The target is a GyrI-like domain-containing protein from a Thermoplasmatota archaeon.

Target sequence: MEHEIVEKEKMKLIGLNYHGSITENGVAFEESVEDLWRRLSEFCMNSWDSIEKGVINPELSYEIQIWNEEELDETGRMSVFVGIEYKDFDSIPVQLGGKILPGGKYLSFTFEGEEINGWEEYLLQEWFPESDYWLRPFDGQVFHIQCFHEDKFKGVENIEESELKVLVPVEKIDQEIMEE

Starting binder: MLSKKERVKELVRRAEARFGPESRIIVLSVLDPSEYRYVYRLGDEALEEAKEILRELREILRS

Co-folded model of the target and the binder:
């Protein structure tokens, strides 16, 4: 796997959002995320001409999981957004919403094959603990982005031939350094 | 003084001792919030203990 810290500009996306509880039937949550992807795919198949000129990097699509740690602990609620990068919000189809991802430092990882099945565990238990970085919140929320390239991600059934890019907003941890 | 990685490993070992196989799901919830649905399936007392572990883990990783 490969990684880097990159400085990214603000990113605009159009797509679909789910905000709700994950503490009820876990099947309901998974079905909600699948429903977002199905609806986005159907819109793109049926209405591509309406957005084509505004789409940036049309080979890429994104799943963003977003949460506030206290809200998650207290209520079991979080958000998922699925979408594509777009030039502006001047004329978004009524079926879709807009999302802005902040600029700043991001950890960028590329996972290949079976590594894809364990990316969260690797970041949590291996990479982050050895680094000087942690999640950078924006307005009390943290998030991660899974970036899917249509030619490089072959689906969960073909994971061995797949590549997944993960982006996480990060900040360098302030540490007292005793240097003299 | 223990490194951050050593502190994380010690907390994970403590979680394993208390929750057995469920400890992995509890730990992953720090970065994979959808796994929190399984944490809520623990009984009321166990759930509050798991939340404490999650708070401690976030504090270590943020430090």
């Amino acid at each position: 796997m490969e990684h880097e810290i990159v400085e990214k500009e603000k990113m605009k996306l159009i797509g679909l959002n789910y905000h709700g509880s994950i503490t009820e039937n876990g099947v309901a949550f998974e079905e909600s995320v699948e429903d977002l992807w199905r609806r986005l795919s159907e819109f793109c198949m049926n209405s591509w001409d309406s957005i084509e000129k505004g789409v940036i990097n049309p080979e890429l699509s994104y799943e963003i999981q977003i949460w506030n740690e206290e809200e998650l602990d207290e209520t079991g609620r979080m958000s998922v957004f699925v979408g594509i990068e777009y030039k502006d919000f001047d004329s978004i189809p009524v079926q879709l919403g807009g999302k802005i991802l902040p600029g700043g430092k991001y950890l960028s990882f590329t996972f290949e094959g079976e590594e894809i099945n364990g990316w969260e565990e690797y970041l949590l238990q291996e990479w982050f603990p050895e680094s000087d970085y942690w999640l950078r919140p924006f307005d009390g929320q943290v998030f991660h982005i899974q970036c899917f390239h249509e030619d490089k991600f072959k689906g969960v059934e073909n994971i061995e031939e797949s590549e997944l890019k993960v982006l996480v907003p990060v900040e360098k941890i302030d540490q007292e350094i005793m240097e003299e | 003084m223990l490194s951050k990685k050593e502190r994380v490993k010690e907390l994970v070992r403590r979680a394993e001792a208390r929750f057995g196989p469920e400890s992995r799901i509890i730990v992953l919830s720090v970065l994979d919030p959808s796994e929190y649905r399984y944490v809520y399936r623990l009984g009321d007392e166990a759930l509050e203990e798991a939340k404490e572990i999650l708070r401690e883990l976030r504090e270590i990783l943020r430090s």

All structures and outcomes here come from computational prediction, not from measurement.

Q: Round 1 makes the swap E59→A in the binder's helix 4. What happens?

A: The swap is predicted to stabilize the complex. Neither glutamate nor alanine keeps a lasting contact with the target, so the contacts don't explain the gain, though alanine generally suits a helix. This variant becomes the template, the best design so far, on which new swaps are made.

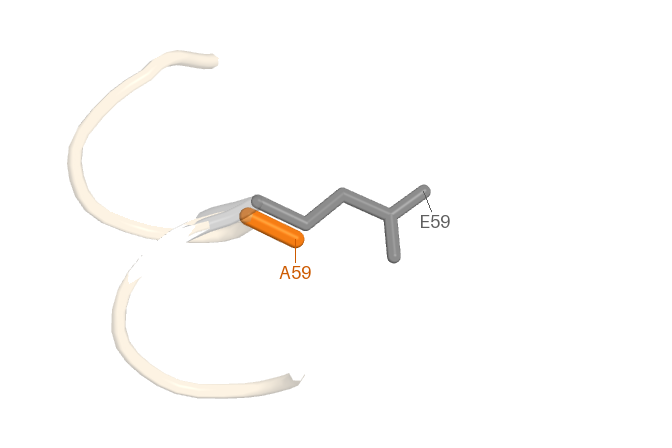
Binder swap E59→A, with the old side chain gray and the new one orange; target residues, blue in close-ups, are too distant to appear here. Dashes in these pictures mark polar contacts in a single prediction; a bond that most other predictions lack is treated as absent in the text.

Q: What comes of combining K4→R in helix 1, L28→A in helix 2 and Y40→V in helix 3?

A: Together they are predicted to destabilize the complex greatly, and the template stays. The variant cannot be placed reliably on the target. In the template, K4 rests on target P129, L28 lies against target E120 and E121, and Y40 hydrogen-bonds to the target backbone at L72 and D73. Shrinking two of these side chains may leave gaps, but no single swap can be blamed.

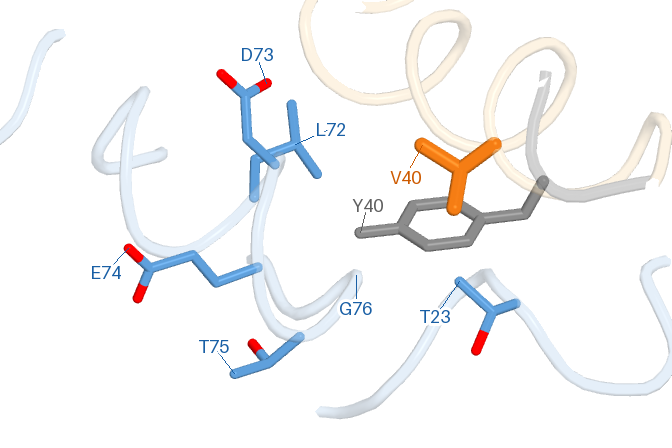
Y40→V, overlaid on the template's pose, with target T23, L72, D73 and G76.

Q: How does the binder fare with K5→D in helix 1, R41→Q in helix 3 and S63→V at its tail?

A: A large destabilization is predicted, with no dependable binding arrangement, so all three are dropped. Binder R41 and S63 have little contact to lose, whereas K5 forms salt bridges with target E126 and E130. An aspartate facing those two acids is a plausible cause, although it is not tested alone.

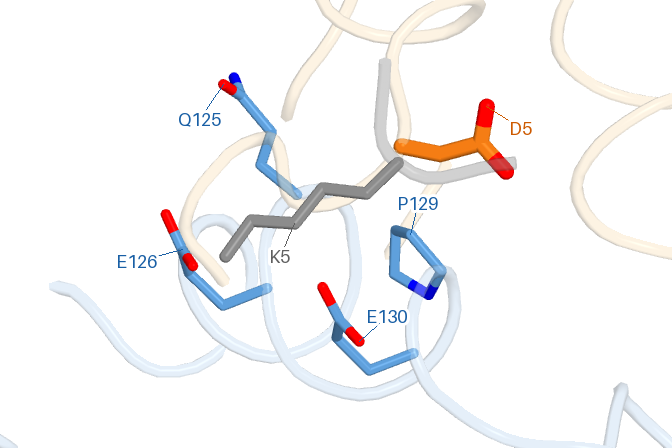
K5→D, overlaid on the template's pose, with target E126, P129 and E130.

Q: Round 4 brings S34→R and E35→L in helix 3, with L61→M in helix 4. What is the effect?

A: The set is predicted to stabilize the complex, and all three swaps enter the template. Where serine touched target F29, R34 forms salt bridges with target E30 and E63 and lies against V33 and Q65. Binder M61 keeps leucine's contacts with target P129 and W134 and adds F128, a nonpolar patch that suits a flexible, oily side chain. Position 35 stays out of contact. Nearby, binder R62 trades its salt bridge with target E69 for one with E171. The credit cannot be divided among the swaps.

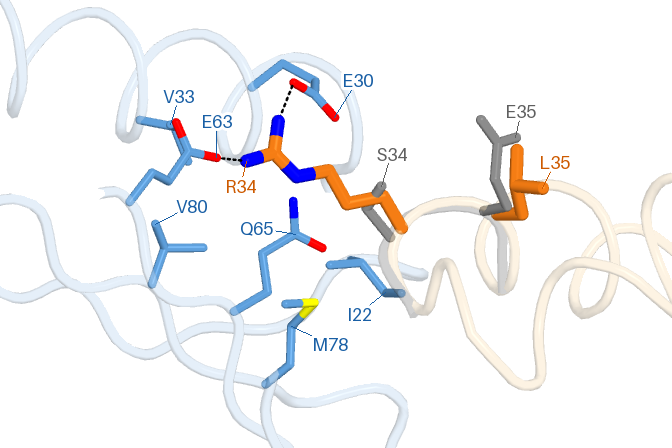
S34→R and E35→L, with target E30, V33, E63 and Q65.

Q: What if helix 3 takes R34→E and Y36→K while helix 4 takes K51→D?

A: This is predicted to destabilize the complex severely and is not kept. The new contacts are uncertain. Glutamate at 34 would face target E30 and E63 with a like charge, and aspartate at 51 replaces a lysine bonded to the backbone of target D73. The binder also gives up the Y36 ring that lay against target I22, L72 and D73. Repulsion and lost packing could both contribute.

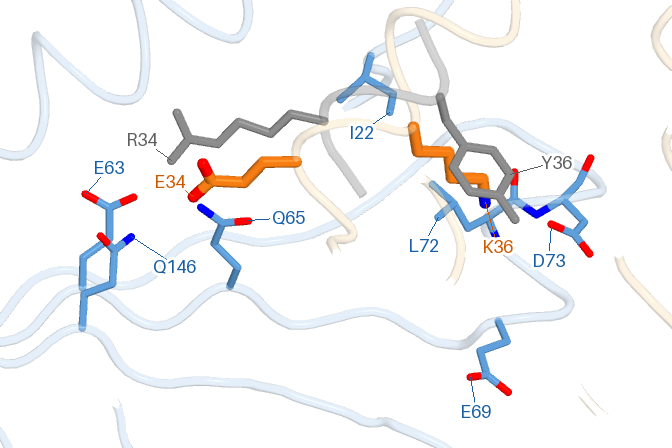
R34→E and Y36→K, overlaid on the template's pose, with target I22, E63, L72 and D73.

Q: What does Y40→F do by itself in helix 3?

A: Predicted stability is essentially unchanged, and the template retains tyrosine. Without the hydroxyl, the hydrogen bonds to the target backbone at L72 and D73 disappear, but the ring still meets target T23 and G76 and also touches D73 and T75. Those bonds appear dispensable, at least while the ring remains.

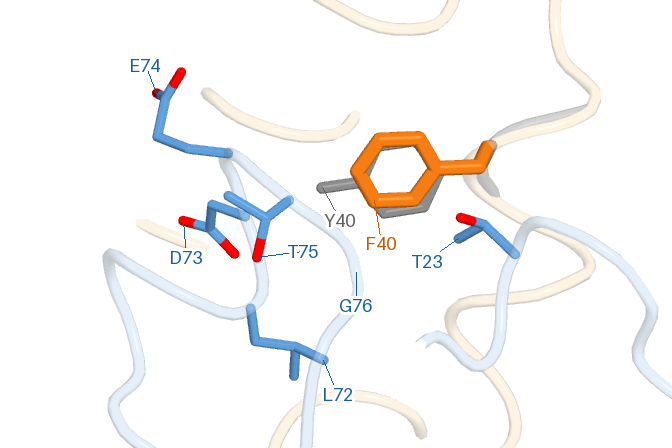
Y40→F, with target T23, L72, D73, T75 and G76.

Q: Round 7 tries L31→A in helix 2, D32→H in the following loop and R58→Y in helix 4. What results?

A: The prediction is a strongly destabilized complex with no trustworthy pose, so the template stands. Binder L31 nestles among target E120, L123, L124 and L135, a largely nonpolar site that alanine would fill poorly. Binder R58 forms a salt bridge with target D73, which tyrosine cannot do. Replacing D32 removes a like charge beside target E120, but any benefit is outweighed.

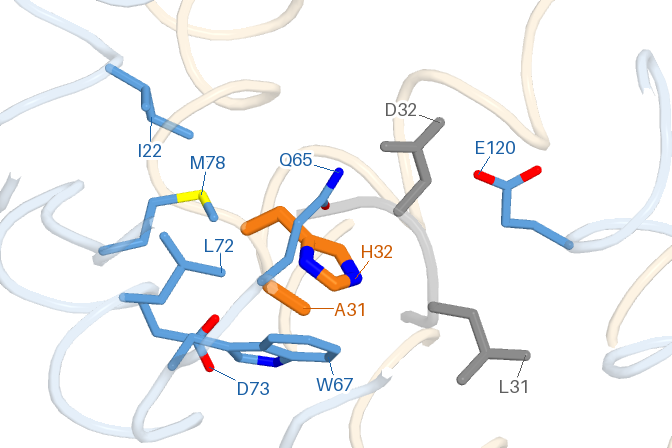
L31→A and D32→H, overlaid on the template's pose, with target Q65, W67, M78 and E120.

Q: How about K5→M in helix 1, Y40→P in helix 3 and L57→V in helix 4?

A: These are predicted to destabilize the complex heavily and are discarded. The binder's placement is unresolved. Methionine cannot reproduce the K5 salt bridges to target E126 and E130, while proline removes the ring beside target T23 and may bend helix 3. Binder L57 only grazes target L124, though it could matter to the binder's own fold.

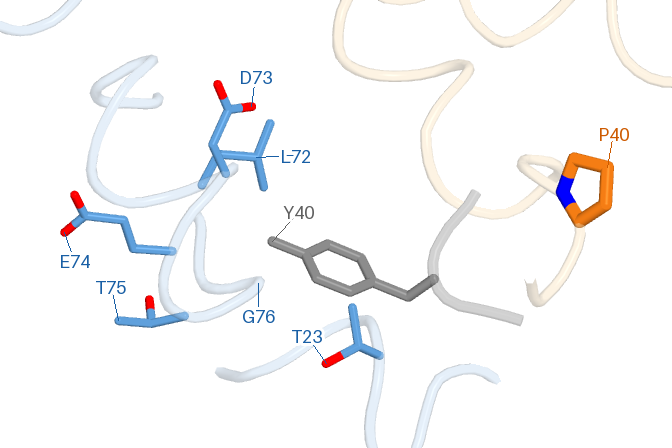
Y40→P, overlaid on the template's pose, with target T23, L72, D73 and G76.

Q: Round 9 changes only V8→Q, in helix 1. How does the complex respond?

A: The swap is predicted to destabilize it, so valine stays. Valine sits against target P129, whereas glutamine gives up that contact and hydrogen-bonds to the backbone of target L124. Binder K4 also gains bonds to the target backbone at F128 and S131. Extra hydrogen bonds apparently need not repay a lost nonpolar contact, perhaps because polar groups must shed water to form them.

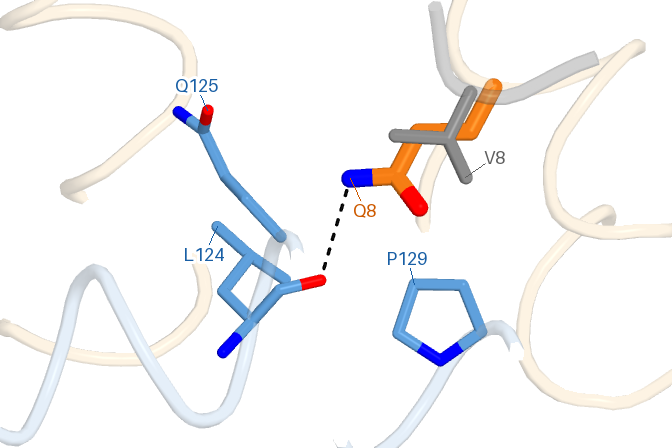
V8→Q, with target L124, Q125 and P129.

Q: And K4→Q, one turn earlier in the same helix?

A: It too is predicted to destabilize the complex and is left out. Both side chains touch target P129, so the local contact offers no explanation. Losing a positive charge near an acidic target may matter, as may shifts elsewhere, including the loss of binder Y40's hydrogen bonds.

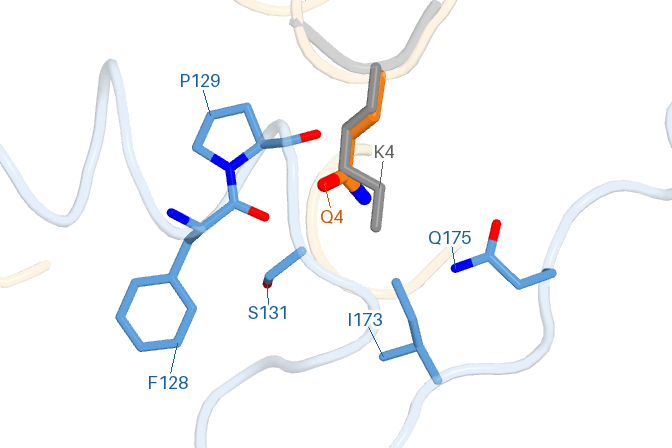
K4→Q, with target F128, P129 and S131.

Q: What happens when R58→Y, in helix 4, is made alone?

A: A large destabilization of the complex is predicted, and arginine remains. R58 lies along target E69 and pairs with target D73, while tyrosine leaves both for target W134. Binder R62 meanwhile loses its own contact with W134 and its bond to the backbone of target L135. The ring seems both to forfeit a charge pair and to displace a neighbor. This swap could account for much of round 7.

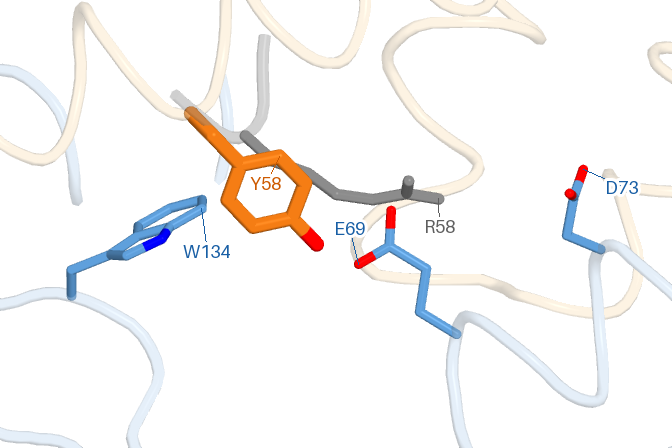
R58→Y, with target E69, D73 and W134.

Q: Round 12 combines L28→Q in helix 2, D32→S in the loop and R41→E in helix 3. What follows?

A: The combination is predicted to stabilize the complex and becomes the template. Leucine merely touched target E121, but Q28 also hydrogen-bonds to target E120 and the backbone of N117. S32 replaces an acid close to target E120 with a hydroxyl that bonds to it. Position 41 still has no lasting contact. Elsewhere, binder K9 gains a salt bridge with target E126 and binder R37 loses one with target E30. Better partners for E120 are a likely reason for the gain, though no swap is isolated.

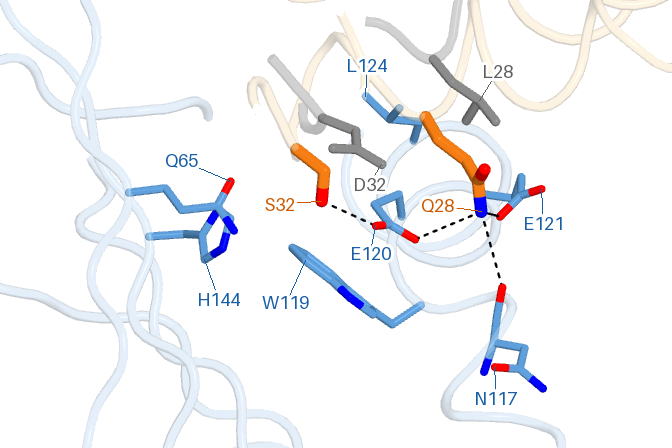
L28→Q and D32→S, with target N117, E120 and E121.

Q: What is the effect of R24→Y in helix 2?

A: It is predicted to destabilize the complex sharply, so R24 is retained. Arginine forms a salt bridge with target E121 and a hydrogen bond to the backbone of target N117, whereas tyrosine finds no steady partner. Binder Q28 also loses both its hydrogen bonds, suggesting that R24 helps hold this polar network together.

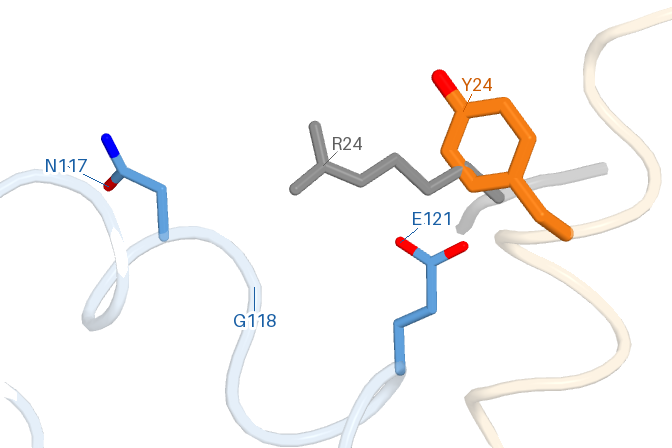
R24→Y, with target N117, G118 and E121.

Q: Round 14 makes the swap K4→Y in helix 1. How does it fare?

A: The complex is predicted to be greatly destabilized, and the template keeps lysine. K4 rests on target P129, but the tyrosine variant cannot be positioned with confidence. Since glutamine also did worse here, the lost charge may contribute, with the bulky ring perhaps adding a poor fit.

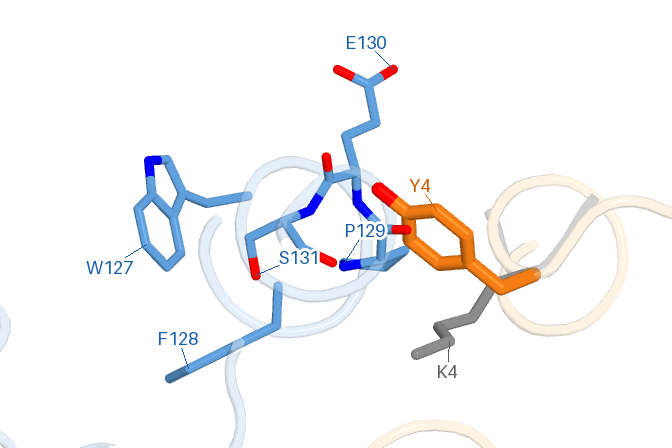
K4→Y, overlaid on the template's pose, with target F128, P129 and S131.

Q: What do V8→R in helix 1, R37→F in helix 3 and R58→K in helix 4 do together?

A: They are predicted to destabilize the complex severely, and none is adopted. Only the old contacts are reliable: binder V8 touches target Q125, binder R37 lies across target I22, G26 and V27, and binder R58 pairs with target E69 and D73. Arginine may crowd position 8, and lysine may span two acids less well than arginine, but the causes cannot be separated.

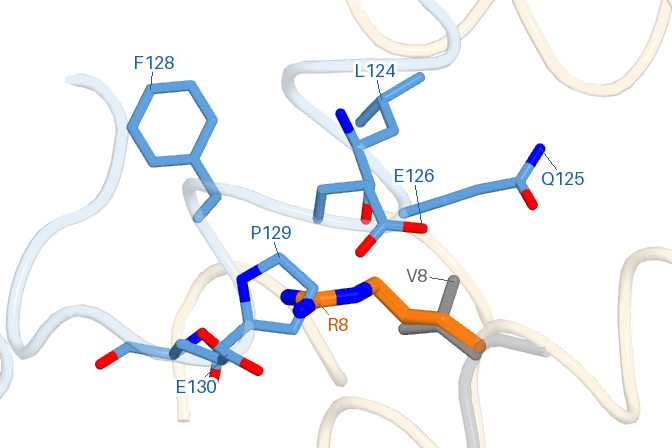
V8→R, overlaid on the template's pose, with target Q125, E126 and P129.

Q: Round 16 introduces Q28→N in helix 2, S32→L in the loop and Y36→R in helix 3. What is predicted?

A: The swaps are expected to destabilize the complex strongly and are set aside. No convincing pose emerges. Asparagine may be too short to reach both target N117 and E120, leucine lacks the hydroxyl that bonds to E120, and arginine removes the ring lying against target I22, T23, L72 and D73. Any of these could contribute.

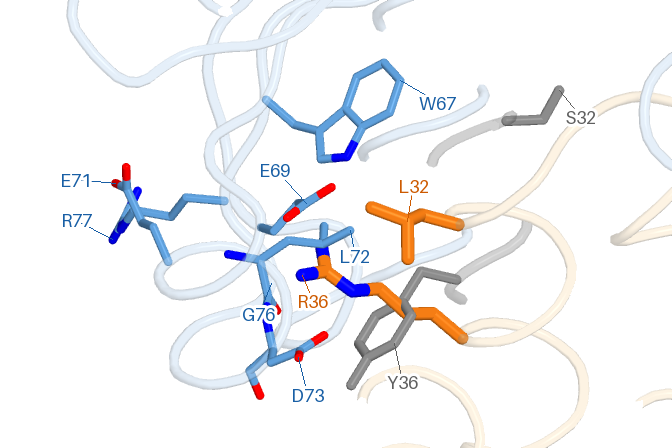
Y36→R and S32→L, overlaid on the template's pose, with target W67, E69, L72 and D73.

Q: How does the complex respond to K5→S in helix 1, V27→M in helix 2 and Y40→M in helix 3?

A: The trio is predicted to destabilize it, leaving the template as it is. Serine still touches target P129 and hydrogen-bonds to E130, but lysine's salt bridges are gone, as is the one from binder K9 to target E126. Binder position 27 still just brushes target L124, and position 40 still meets target T23. Lost charge pairing is the likeliest reason, though unproven.

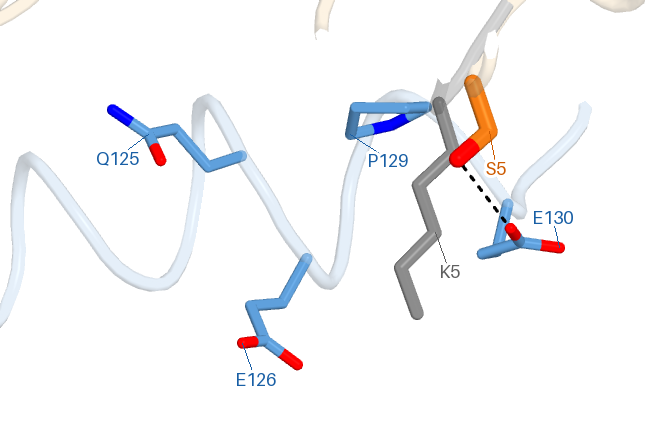
K5→S, with target E126, P129 and E130.

Q: Round 18 makes R34→S, restoring the starting residue in helix 3. What happens?

A: The complex is predicted to be about equally stable, and the template keeps arginine. Serine loses the salt bridges to target E30 and E63 but adds a side-chain hydrogen bond to target Q65, while binder Y40 regains its bonds to the target backbone at L72 and D73. These may compensate. Despite its many contacts, R34 appears unnecessary in this template, a caution against crediting it for round 4.

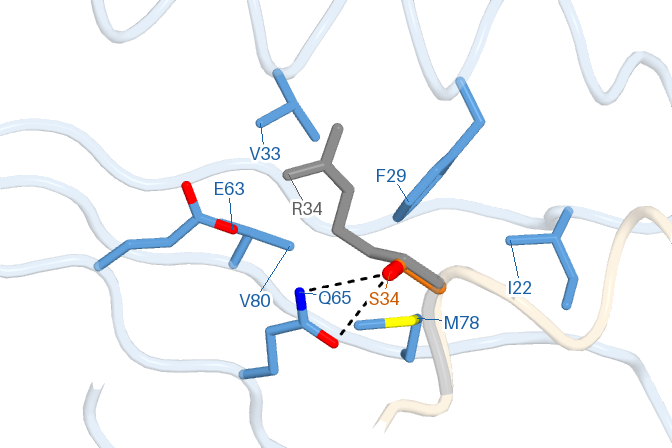
R34→S, with target V33, E63, Q65 and M78.

The best design is the template from round 12, carrying L28→Q, D32→S, S34→R, E35→L, R41→E, E59→A and L61→M. It is predicted to form a far more stable complex than the starting binder, with a confidently modelled interface.

Final binder: MLSKKERVKELVRRAEARFGPESRIIVQSVLSPRLYRYVYELGDEALEEAKEILRELRAIMRS

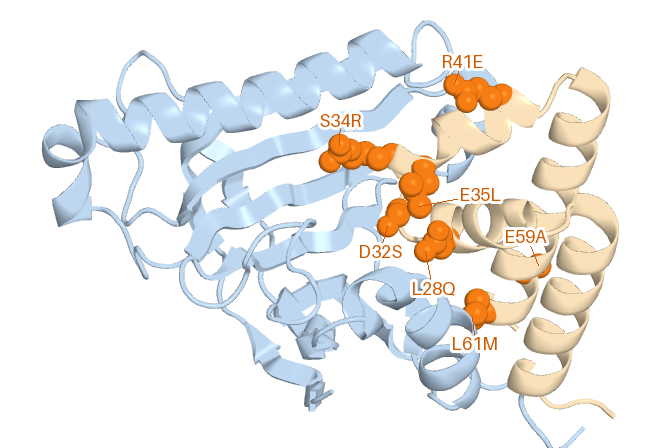
The whole final complex, with the target pale blue, the binder pale orange and side chains changed from the start shown as orange spheres.

The predictions favor a binder that meets this target's acidic patches with positive charges and hydrogen-bond donors. The clearest cases are binder R24, facing target E121, and binder R58, facing target E69 and D73. Single swaps also favor lysine at 4, beside target P129, and valine over glutamine at 8. Grouped swaps suggest lysine at 5 for target E126 and E130, and neutral polar Q28 and S32 around target E120.

Nonpolar contacts complete the modelled interface. Binder V30, L31 and M61 cover the patch around target L124 and W134, while binder P33 and Y36 lie against target L72, although none is tested alone. There is more freedom at binder position 34, which accepts arginine or serine, and at 40, which accepts tyrosine or phenylalanine.

The predictions disfavor tyrosine at binder positions 4, 24 and 58. Less directly, they argue against acids facing the target's acids, proline within helix 3, and shrinking the leucine at 31.